Scientist: What surface does this minibinder cover? The target is a carboxyltransferase domain-containing protein from Actinomycetota, possibly just one domain of it.

Target: MLVRRYGWDGLLLEVDDPAAWFRALRAARERGALSCEEIVPAARTVLLRGVRGEPRWAELAPAAAPPAPPQQVDVPVHWDGPDHDAVAAAWQTDPARVLRETVFTVAFCGFAPGFGYLTGLPERRWLPRLASPRTRVPAGSVALAGPYAGIYPRSSPGGWQLVGRTDAVLFDLDREPPALLAPGTLVRFTDA

Starting binder, 86 residues: GSLDYYFEIFPSEDGKKYFIKDKLSGEIIEISKDQYEALLKVRNGKFEPTEEDLDIIYSLKAKVEFTNIDISVILFSVLKPFIYKR

Predicted complex (target, then binder):
Amino acid sequence: MLVRRYGWDGLLLEVDDPAAWFRALRAARERGALSCEEIVPAARTVLLRGVRGEPRWAELAPAAAPPAPPQQVDVPVHWDGPDHDAVAAAWQTDPARVLRETVFTVAFCGFAPGFGYLTGLPERRWLPRLASPRTRVPAGSVALAGPYAGIYPRSSPGGWQLVGRTDAVLFDLDREPPALLAPGTLVRFTDA
Amino acid sequence: GSLDYYFEIFPSEDGKKYFIKDKLSGEIIEISKDQYEALLKVRNGKFEPTEEDLDIIYSLKAKVEFTNIDISVILFSVLKPFIYKR
């Protein structure tokens, strides 16, 4: 683990398991062992913003024990994405079946408001990004890249392989919270 | 607010290209003129989210994410208060 000062009052942790650190740090803040304003997990890092005092990292390290039951979101999917058949060929099976049978976890959010990076795919299913990103990926596109699944909340450029689409609203400023997906949320894909 | 503490934004010397630099890692990513101008609004405290501004933010984050997911997540966390401002 490497800890670096970053920003005015921030600490960047470079860790092997950012999701486990996120859960442990959030729990530590709830019990008063950590004082910070925001905890931001990513692929290889956790950013702490607004840190007060000196964190005692050995006391904050994640335990192996599972957390309290997480919230779950079902996402209905039309399995008509433009890369569906290429993914089916690469996997030698139906992508809809693989995704329906996988329990995904939102590891972190980013890229765009409402976009969650979903983990749970076994390594044998990991796919590369497209060699040439699309200039416009439609809103609601259900996509795969490396260890991640994700859902595009708005149309945008993107290089992830597109297996389907959902009518689920990933981000809505009139909703509380605006984002459907938060770190630690379980996501299950279903047939629309 | 805090954009300048995490990132530098700047044009090339000839003014034809635009960049964002992560101050911690030193990584530099080329961005479009529209993306650079949106970040100037954030830096100056004048960014108010419109539909067009959200499209520019999505394209910026897609470009940064393509290069480095971790930098993209940090950039998004910095921009989040300006996007979600109520």
């Amino acid at each position: 683990m490497l800890v670096r000062r970053y920003g005015w009052d921030g600490l960047l942790l470079e860790v092997d398991d950012p999701a486990a650190w996120f859960r442990a740090l959030r729990a530590a803040r709830e019990r008063g062992a950590l004082s910070c304003e925001e905890i931001v997990p990513a692929a290889r890092t956790v950013l702490l913003r607004g840190v007060r005092g000196e964190p005692r990292w050995a006391e904050l390290a994640p335990a192996a024990a599972p957390p309290a039951p997480p919230q779950q979101v079902d996402v209905p999917v039309h399995w008509d994405g433009p890369d569906h058949d290429a993914v089916a060929a690469a996997w030698q099976t139906d992508p809809a079946r693989v995704l329906r049978e996988t329990v995904f976890t939102v590891a972190f959010c980013g890229f765009a408001p409402g976009f969650g990076y979903l983990t749970g795919l076994p390594e044998r299913r990991w796919l590369p990004r497209l060699a040439s990103p699309r200039t416009r990926v439609p809103a609601g596109s259900v996509a795969l890249a490396g260890p991640y699944a994700g859902i595009y909340p708005r149309s945008s450029p993107g290089g992830w392989q597109l297996v389907g689409r959902t009518d689920a609203v990933l981000f809505d400023l009139d909703r509380e919270p605006p984002a459907l997906l938060a770190p630690g949320t379980l996501v299950r894909f279903t047939d629309a | 607010g805090s954009l300048d503490y995490y990132f530098e934004i700047f044009p090339s010397e000839d003014g034809k290209k635009y960049f964002i630099k992560d101050k911690l890692s030193g990584e530099i990513i080329e961005i479009s003129k529209d993306q650079y101008e949106a970040l100037l609004k954030v830096r100056n405290g004048k960014f108010e989210p419109t539909e067009e501004d959200l499209d520019i933010i999505y394209s910026l984050k897609a470009k940064v994410e393509f290069t480095n997911i971790d930098i993209s997540v940090i950039l998004f966390s910095v921009l989040k208060p300006f996007i979600y401002k109520r």

Colleague: It covers strands and loops where aromatic and small nonpolar residues lie among arginines. All structures and binding outcomes here come from computation, not measurement. The binder's third and fourth helices lie around target Phe108 to Pro113, and the fourth also meets the target's Ala42 to Thr45 stretch. The first helix, the second strand and a loop meet the region around target Tyr6. Each step edits the parent, meaning the best binder design so far.

Scientist: What does Leu24Ile/Leu54Phe/Val73Ile do?

Colleague: It gives a far poorer predicted binder, which cannot be placed reliably on the target. In the parent, loop residue Leu24 rests on target Arg4, Tyr6 and Leu12, Val73 fits against target Ala42 and Phe108, and Leu54 grazes target Arg154. Altered branching or extra bulk may spoil the fit, but no single edit can be blamed.

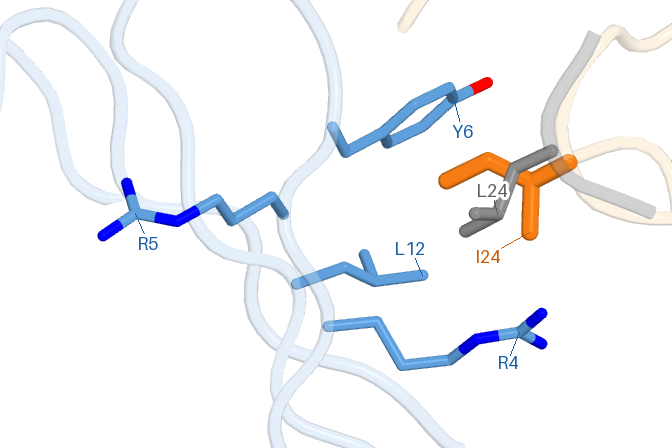
Leu24Ile laid onto the parent's pose, with the old side chain gray, the new one orange, and target Arg4, Tyr6 and Leu12 blue. Here and below, any dashes link polar atoms that lie close in one sampled model; the text goes by what most predictions agree on, which may be fewer bonds.

Scientist: And Phe66Tyr/Ser77Asp?

Colleague: That is also a far poorer predicted binder, with no dependable pose. The parent's Phe66 touches target Pro133, while its Ser77, in the fourth helix, sits against target Val40 and has a backbone hydrogen bond with target Arg49. A charge beside that nonpolar valine could be costly, since aspartate gives up its water reluctantly.

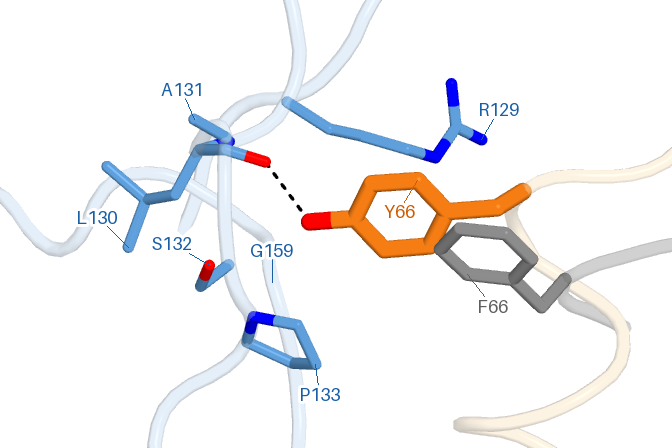
Phe66Tyr with target Arg129 to Pro133.

Scientist: How does Glu65Gln/Asp70Leu/Phe76Tyr fare?

Colleague: It is a far poorer predicted binder, and its placement is uncertain. Binder Glu65 normally pairs with target Arg129, and binder Phe76 covers target Gly110, Ala112 and Pro113. Binder Asp70, in the fourth helix, forms a salt bridge with target Arg44 and hydrogen bonds with the target's Ala43 to Thr45 backbone and Thr45 side chain. Leucine's side chain can do none of that, making it a plausible culprit.

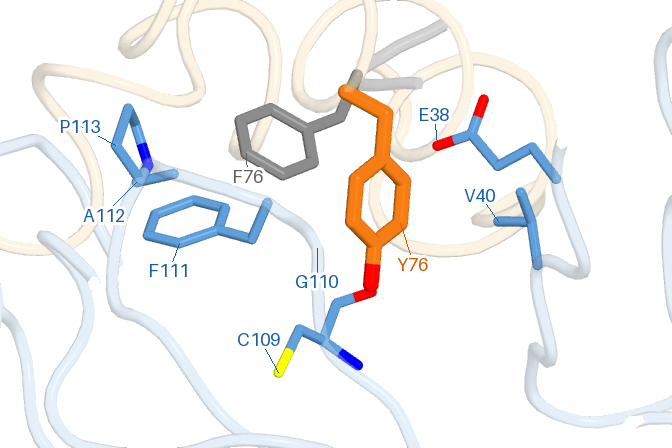
Phe76Tyr laid onto the parent's pose, with target Cys109 to Pro113.

Scientist: What about Phe66Asn/Ile69Pro/Asp70Thr?

Colleague: Again the result is a far poorer predicted binder without a trustworthy pose. The parent's Ile69 nestles among target Phe108, Tyr117 and Tyr148. Proline offers those rings less surface and constrains the backbone, while the other edits remove a ring and a negative charge. Any of these could matter.

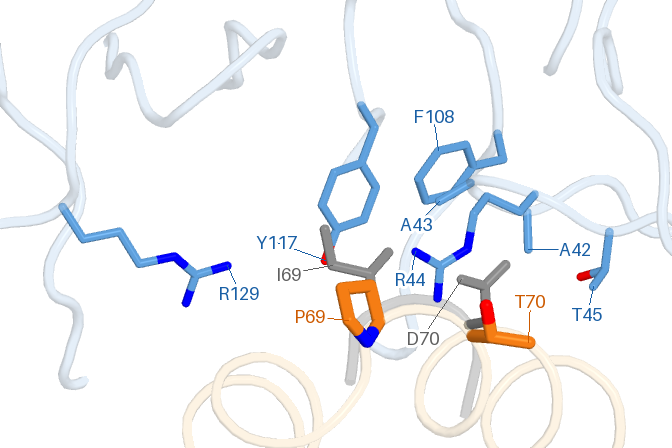
Asp70Thr and Ile69Pro with target Ala42 to Thr45, Phe108 and Tyr117.

Scientist: Suppose the step is Asp70Asn/Ser72Ala.

Colleague: Then it is a far poorer predicted binder, with no settled position. Binder Ser72 only brushes target Phe111, so suspicion falls on the aspartate's replacement. Asparagine has nearly the same shape, but it is neutral and swaps an accepting oxygen for a donor, probably a poor match for backbone amides and an arginine.

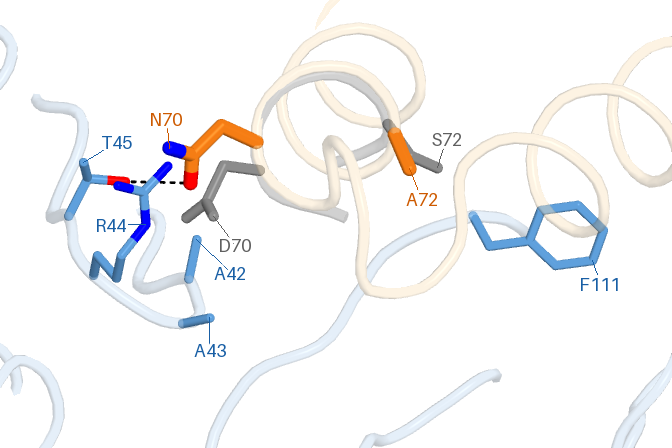
Asp70Asn and Ser72Ala with target Ala42 to Thr45 and Phe111.

Scientist: What comes of Tyr5Phe/Tyr6Arg/Tyr58Phe?

Colleague: A far poorer predicted binder with an unreliable pose, so the starting design remains the parent. Its first helix sets Tyr5 against target Gly7 and Trp8, and its own Tyr6 against target Tyr6 and Gly7. Its Tyr58 lies on target Ala112, Pro113 and Arg154. Exchanging a ring for charged arginine is the sharpest change, and perhaps the damaging one.

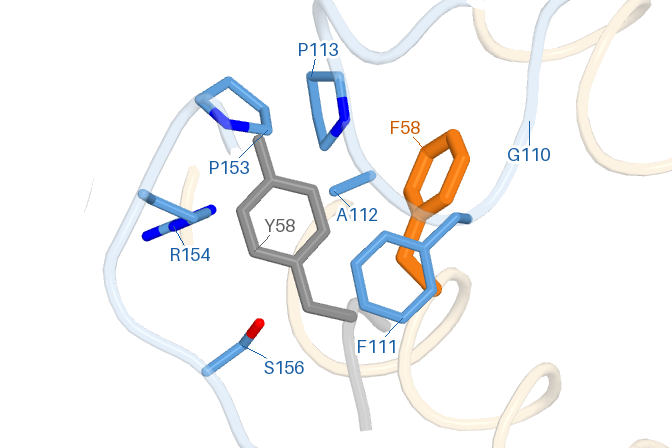
Tyr58Phe with target Ala112, Pro113 and Arg154.

Scientist: And Tyr5Phe/Tyr6Phe/Phe66Tyr?

Colleague: This is a better predicted binder and becomes the parent. Binder Phe5 keeps the old contacts. Binder Phe6 stays on target Tyr6 but trades target Gly7 for target Leu47 and Arg49, and binder Tyr66 shifts from target Pro133 to target Arg129. Rings can lie flat against arginine, which may help, though the credit cannot be divided. The result also suggests that Phe66Tyr and Tyr5Phe are not the main problem in the earlier steps.

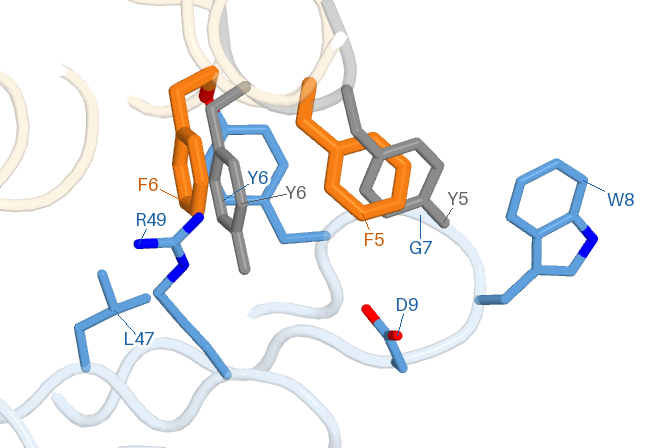
Tyr6Phe and Tyr5Phe with target Tyr6, Trp8, Leu47 and Arg49.

Scientist: From there, what does Tyr58Asp/Tyr66Ile/Asp70Tyr give?

Colleague: It gives a far poorer predicted binder whose contacts cannot be trusted. The third helix loses the rings that meet target Arg154 and Arg129. A bulky, neutral tyrosine also seems ill suited to the niche that aspartate fills beside target Arg44.

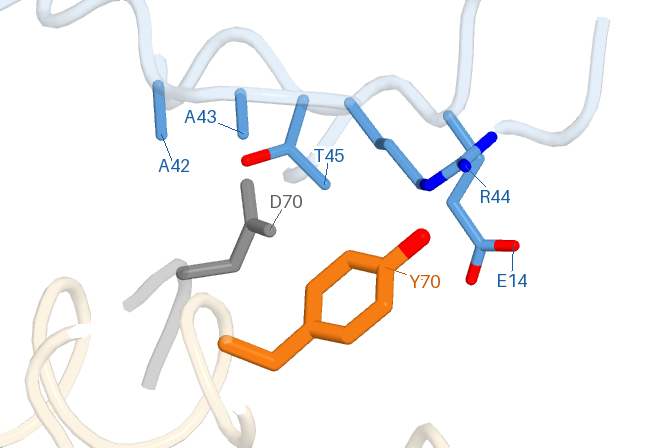
Asp70Tyr with target Glu14 and Ala42 to Thr45.

Scientist: How about Phe5Tyr/Phe6Tyr/Lys61Leu?

Colleague: That makes a far better predicted binder, and it is the new parent. Both first-helix tyrosines return, and binder Tyr6 now hydrogen bonds to target Arg49 while touching target Tyr6, Gly7 and Leu47. In the third helix, Leu61 gives up lysine's hydrogen bond to the backbone of target Phe111 but stays against that residue. A nonpolar neighbor plausibly suits the ring better. Only Lys61Leu/Phe66Tyr now separates parent from start, which points toward the leucine, although it is not tested alone.

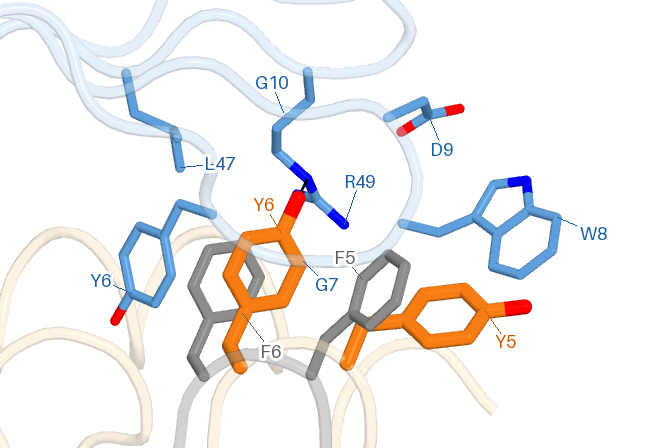
Phe6Tyr and Phe5Tyr with target Tyr6, Gly7, Trp8 and Arg49.

Scientist: What happens with Leu24Ile/Phe76His/Tyr84Arg?

Colleague: The variant is a poorer predicted binder. Binder Ile24 keeps its neighbors but loses a backbone hydrogen bond with target Arg4. Binder His76 and Arg84 both lose target Pro113, and binder Tyr6 slips off target Gly7. Proline sits well against aromatic faces, so uncovering it may explain part of the decline.

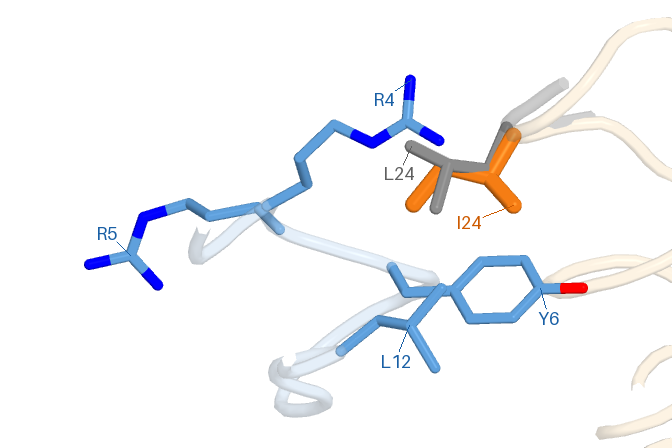
Leu24Ile with target Arg4, Tyr6 and Leu12.

Scientist: And with Leu24Val/Asp70Glu/Phe76His?

Colleague: It too is a poorer predicted binder. Binder Glu70 keeps some hydrogen bonds but loses the salt bridge to target Arg44 and the bond to target Thr45's backbone, suggesting that length matters alongside charge. The shorter binder Val24 loses target Leu12 and the hydrogen bond with target Arg4, and binder His76 again misses target Pro113. A new hydrogen bond from binder Ser77 to target Glu38 apparently does not compensate.

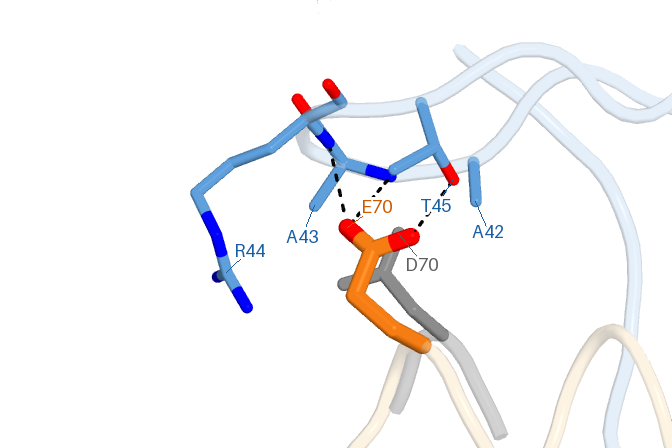
Asp70Glu with target Ala42 to Thr45.

Scientist: Where does Tyr6Ile/Asp22Arg/Lys80Tyr lead?

Colleague: To a poorer predicted binder. Binder Ile6 retains only target Tyr6, losing the hydrogen bond to target Arg49. On the binder's second strand, Arg22 has no lasting contact, whereas aspartate hydrogen bonds to target Tyr6. Binder Tyr80 exchanges a salt bridge with target Glu38 for a glancing touch on target Pro113. Each edit removes a polar pairing, so each may contribute.

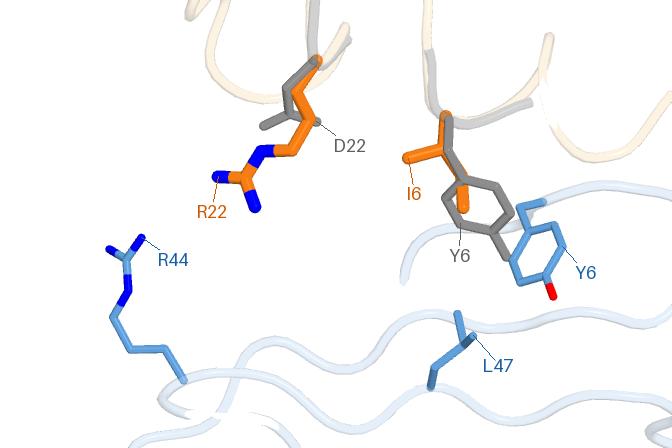
Tyr6Ile and Asp22Arg with target Tyr6, Arg44 and Leu47, the parent laid onto the new pose.

Scientist: What of Tyr58Phe/Ile74Phe?

Colleague: The pair yields a poorer predicted binder. Binder Phe58 keeps the tyrosine's neighbors, and binder Phe74 adds target Leu12 to its contacts with target Tyr6 and Leu47, so the local contacts do not explain it. Binder Tyr6 does lose its hydrogen bond to target Arg49, perhaps because the new ring crowds their shared patch.

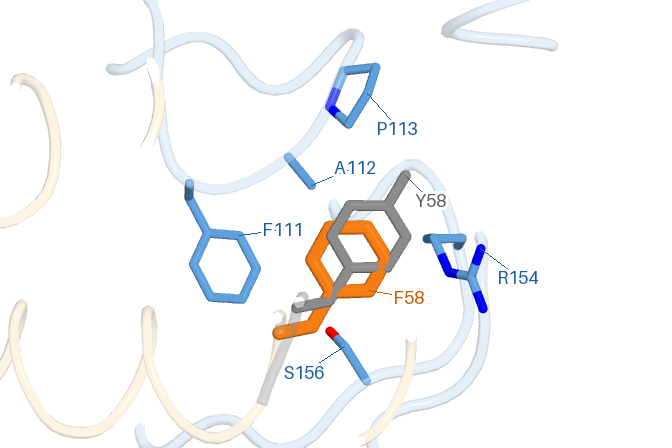
Tyr58Phe with target Ala112, Pro113 and Arg154.

Scientist: How does Asn68Tyr/Phe76Lys/Val78Gln compare?

Colleague: It is a far poorer predicted binder, with no clear placement. The parent's Asn68 and Val78 merely skim target Arg44 and Arg49 respectively, whereas its Phe76 spans target Gly110 to Pro113. Putting charged lysine on that nonpolar loop is the likeliest problem.

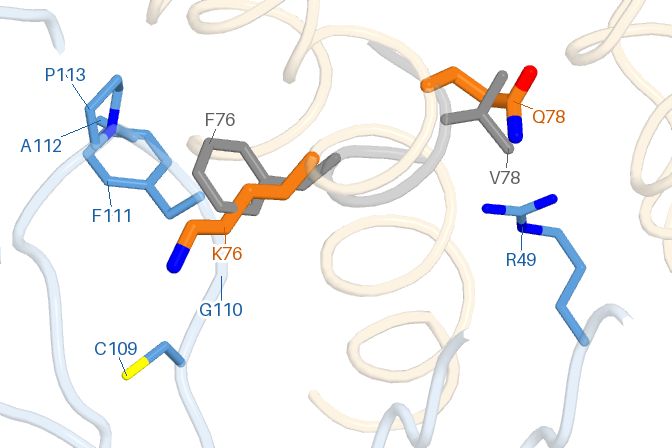
Phe76Lys and Val78Gln with target Arg49 and Cys109 to Pro113.

Scientist: And Ile74Leu/Phe76Met/Tyr84Trp?

Colleague: That step produces a poorer predicted binder. Binder Leu74 and Trp84 keep their predecessors' partners, but binder Met76 loses target Phe111, and the hydrogen bond from binder Tyr6 to target Arg49 disappears. All the replacements are hydrophobic, so shape seems to count as well.

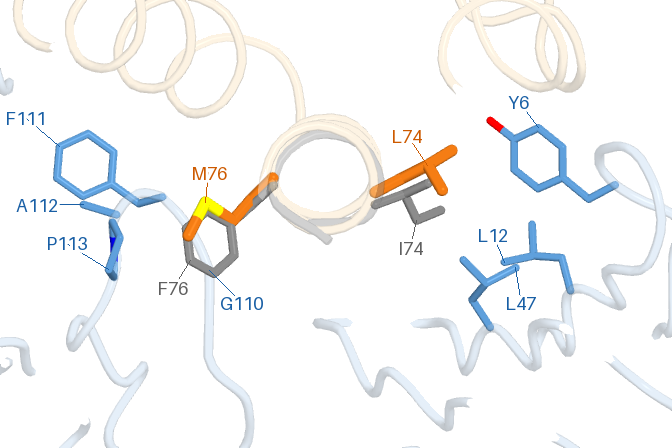
Phe76Met and Ile74Leu with target Tyr6, Leu47 and Gly110 to Pro113.

Scientist: What does Leu24Phe/Leu54Phe/Ala62Ser do?

Colleague: It gives a comparable predicted binder, and the parent stays. Binder Phe24 holds only target Tyr6, binder Ser62 loosens the contact with target Phe111, and binder Phe54 still hardly reaches target Arg154. Binder Asp55 also loses its salt bridge to that arginine. The contacts do not explain why these losses cost so little.

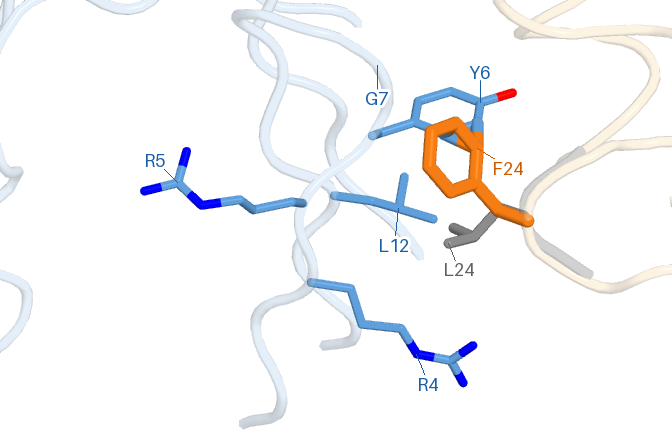
Leu24Phe with target Arg4, Tyr6 and Leu12.

Scientist: How does Glu65Phe/Ile71Leu fare?

Colleague: It is a better predicted binder, and both edits carry forward. In the third helix, Glu65 hydrogen bonds to target Tyr117 and Trp160 and pairs with target Arg129; its replacement instead joins the rings of target Phe108, Tyr117 and Tyr148. Binder Tyr66 picks up a hydrogen bond to target Trp160, and binder Phe76 gains target Cys109, though binder Ser59 and Ile69 lose target Pro157 and Tyr117 respectively. Binder Leu71 makes only faint new contact with target Tyr6. Filling the aromatic cluster is therefore the likelier cause, but neither edit is isolated.

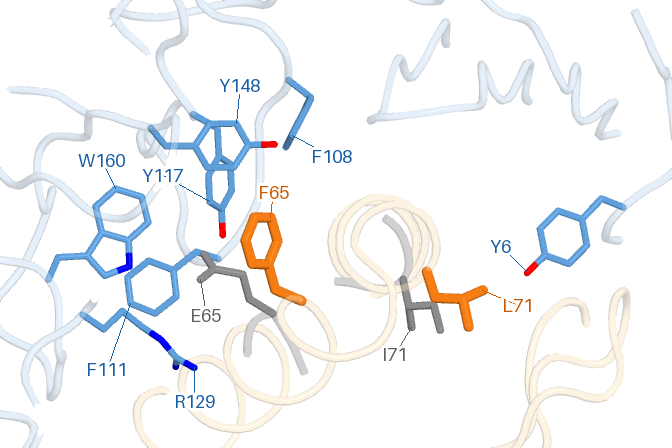
Glu65Phe and Ile71Leu with target Tyr6, Phe108, Tyr117, Tyr148 and Trp160.

Scientist: What about Tyr58Asp/Asp70Ser/Val78Ile?

Colleague: That is a far poorer predicted binder, lacking a credible pose. It removes the ring covering target Phe111 to Pro113 and Arg154, and small, neutral serine is unlikely to reproduce aspartate's network around target Arg44. Binder Val78 is peripheral to the interface, so its edit probably matters less.

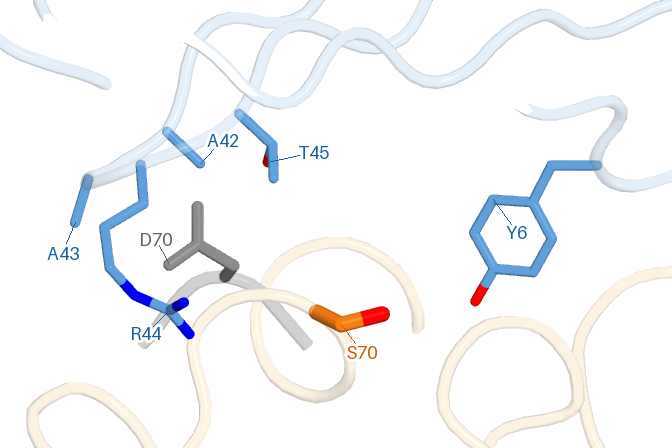
Asp70Ser laid onto the parent's pose, with target Tyr6 and Ala42 to Thr45.

Scientist: Which design is best overall?

Colleague: The one carrying Lys61Leu/Glu65Phe/Phe66Tyr/Ile71Leu. It is a far better predicted binder than the start, with a confidently modelled interface.

Its sequence is: GSLDYYFEIFPSEDGKKYFIKDKLSGEIIEISKDQYEALLKVRNGKFEPTEEDLDIIYSLLAKVFYTNIDLSVILFSVLKPFIYKR

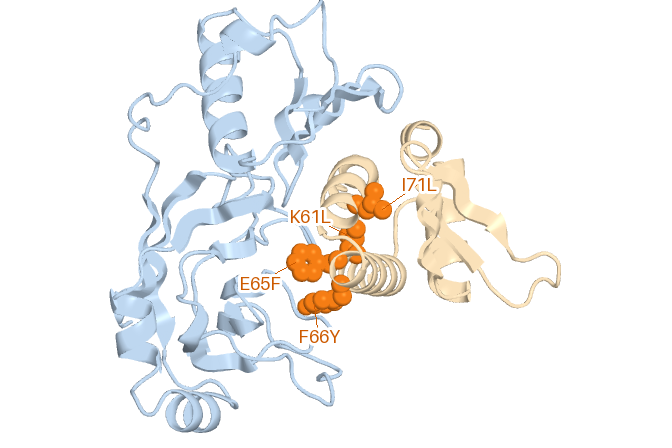
The whole final complex, with the target pale blue, the binder pale orange and the side chains that differ from the start as orange spheres.

Scientist: So what does this target want from a binder?

Colleague: The predictions favor a precise polar anchor among well-fitted nonpolar side chains. Aspartate at binder position 70 suits the target's Ala43 to Thr45 stretch. Every variant replacing it, even with asparagine or glutamate, is a poorer or far poorer predicted binder, though each carries other edits too.

Over target Gly110 to Pro113, they favor binder Tyr58, Leu61, Phe76 and Tyr84. Binder Phe65 suits the cluster around target Tyr117, with binder Tyr66 reaching target Arg129 and Trp160, and binder Ile69, Val73 and Ile74 supply compact nonpolar contacts. Binder Tyr6, Asp22 and Lys80 provide polar partners for target Arg49, Tyr6 and Glu38 respectively.

With the caution that edits come in groups, the predictions argue against charges at binder positions 6, 58, 76 and 77, against uncovering target Pro113, and against assuming that one hydrophobic side chain can stand in for another.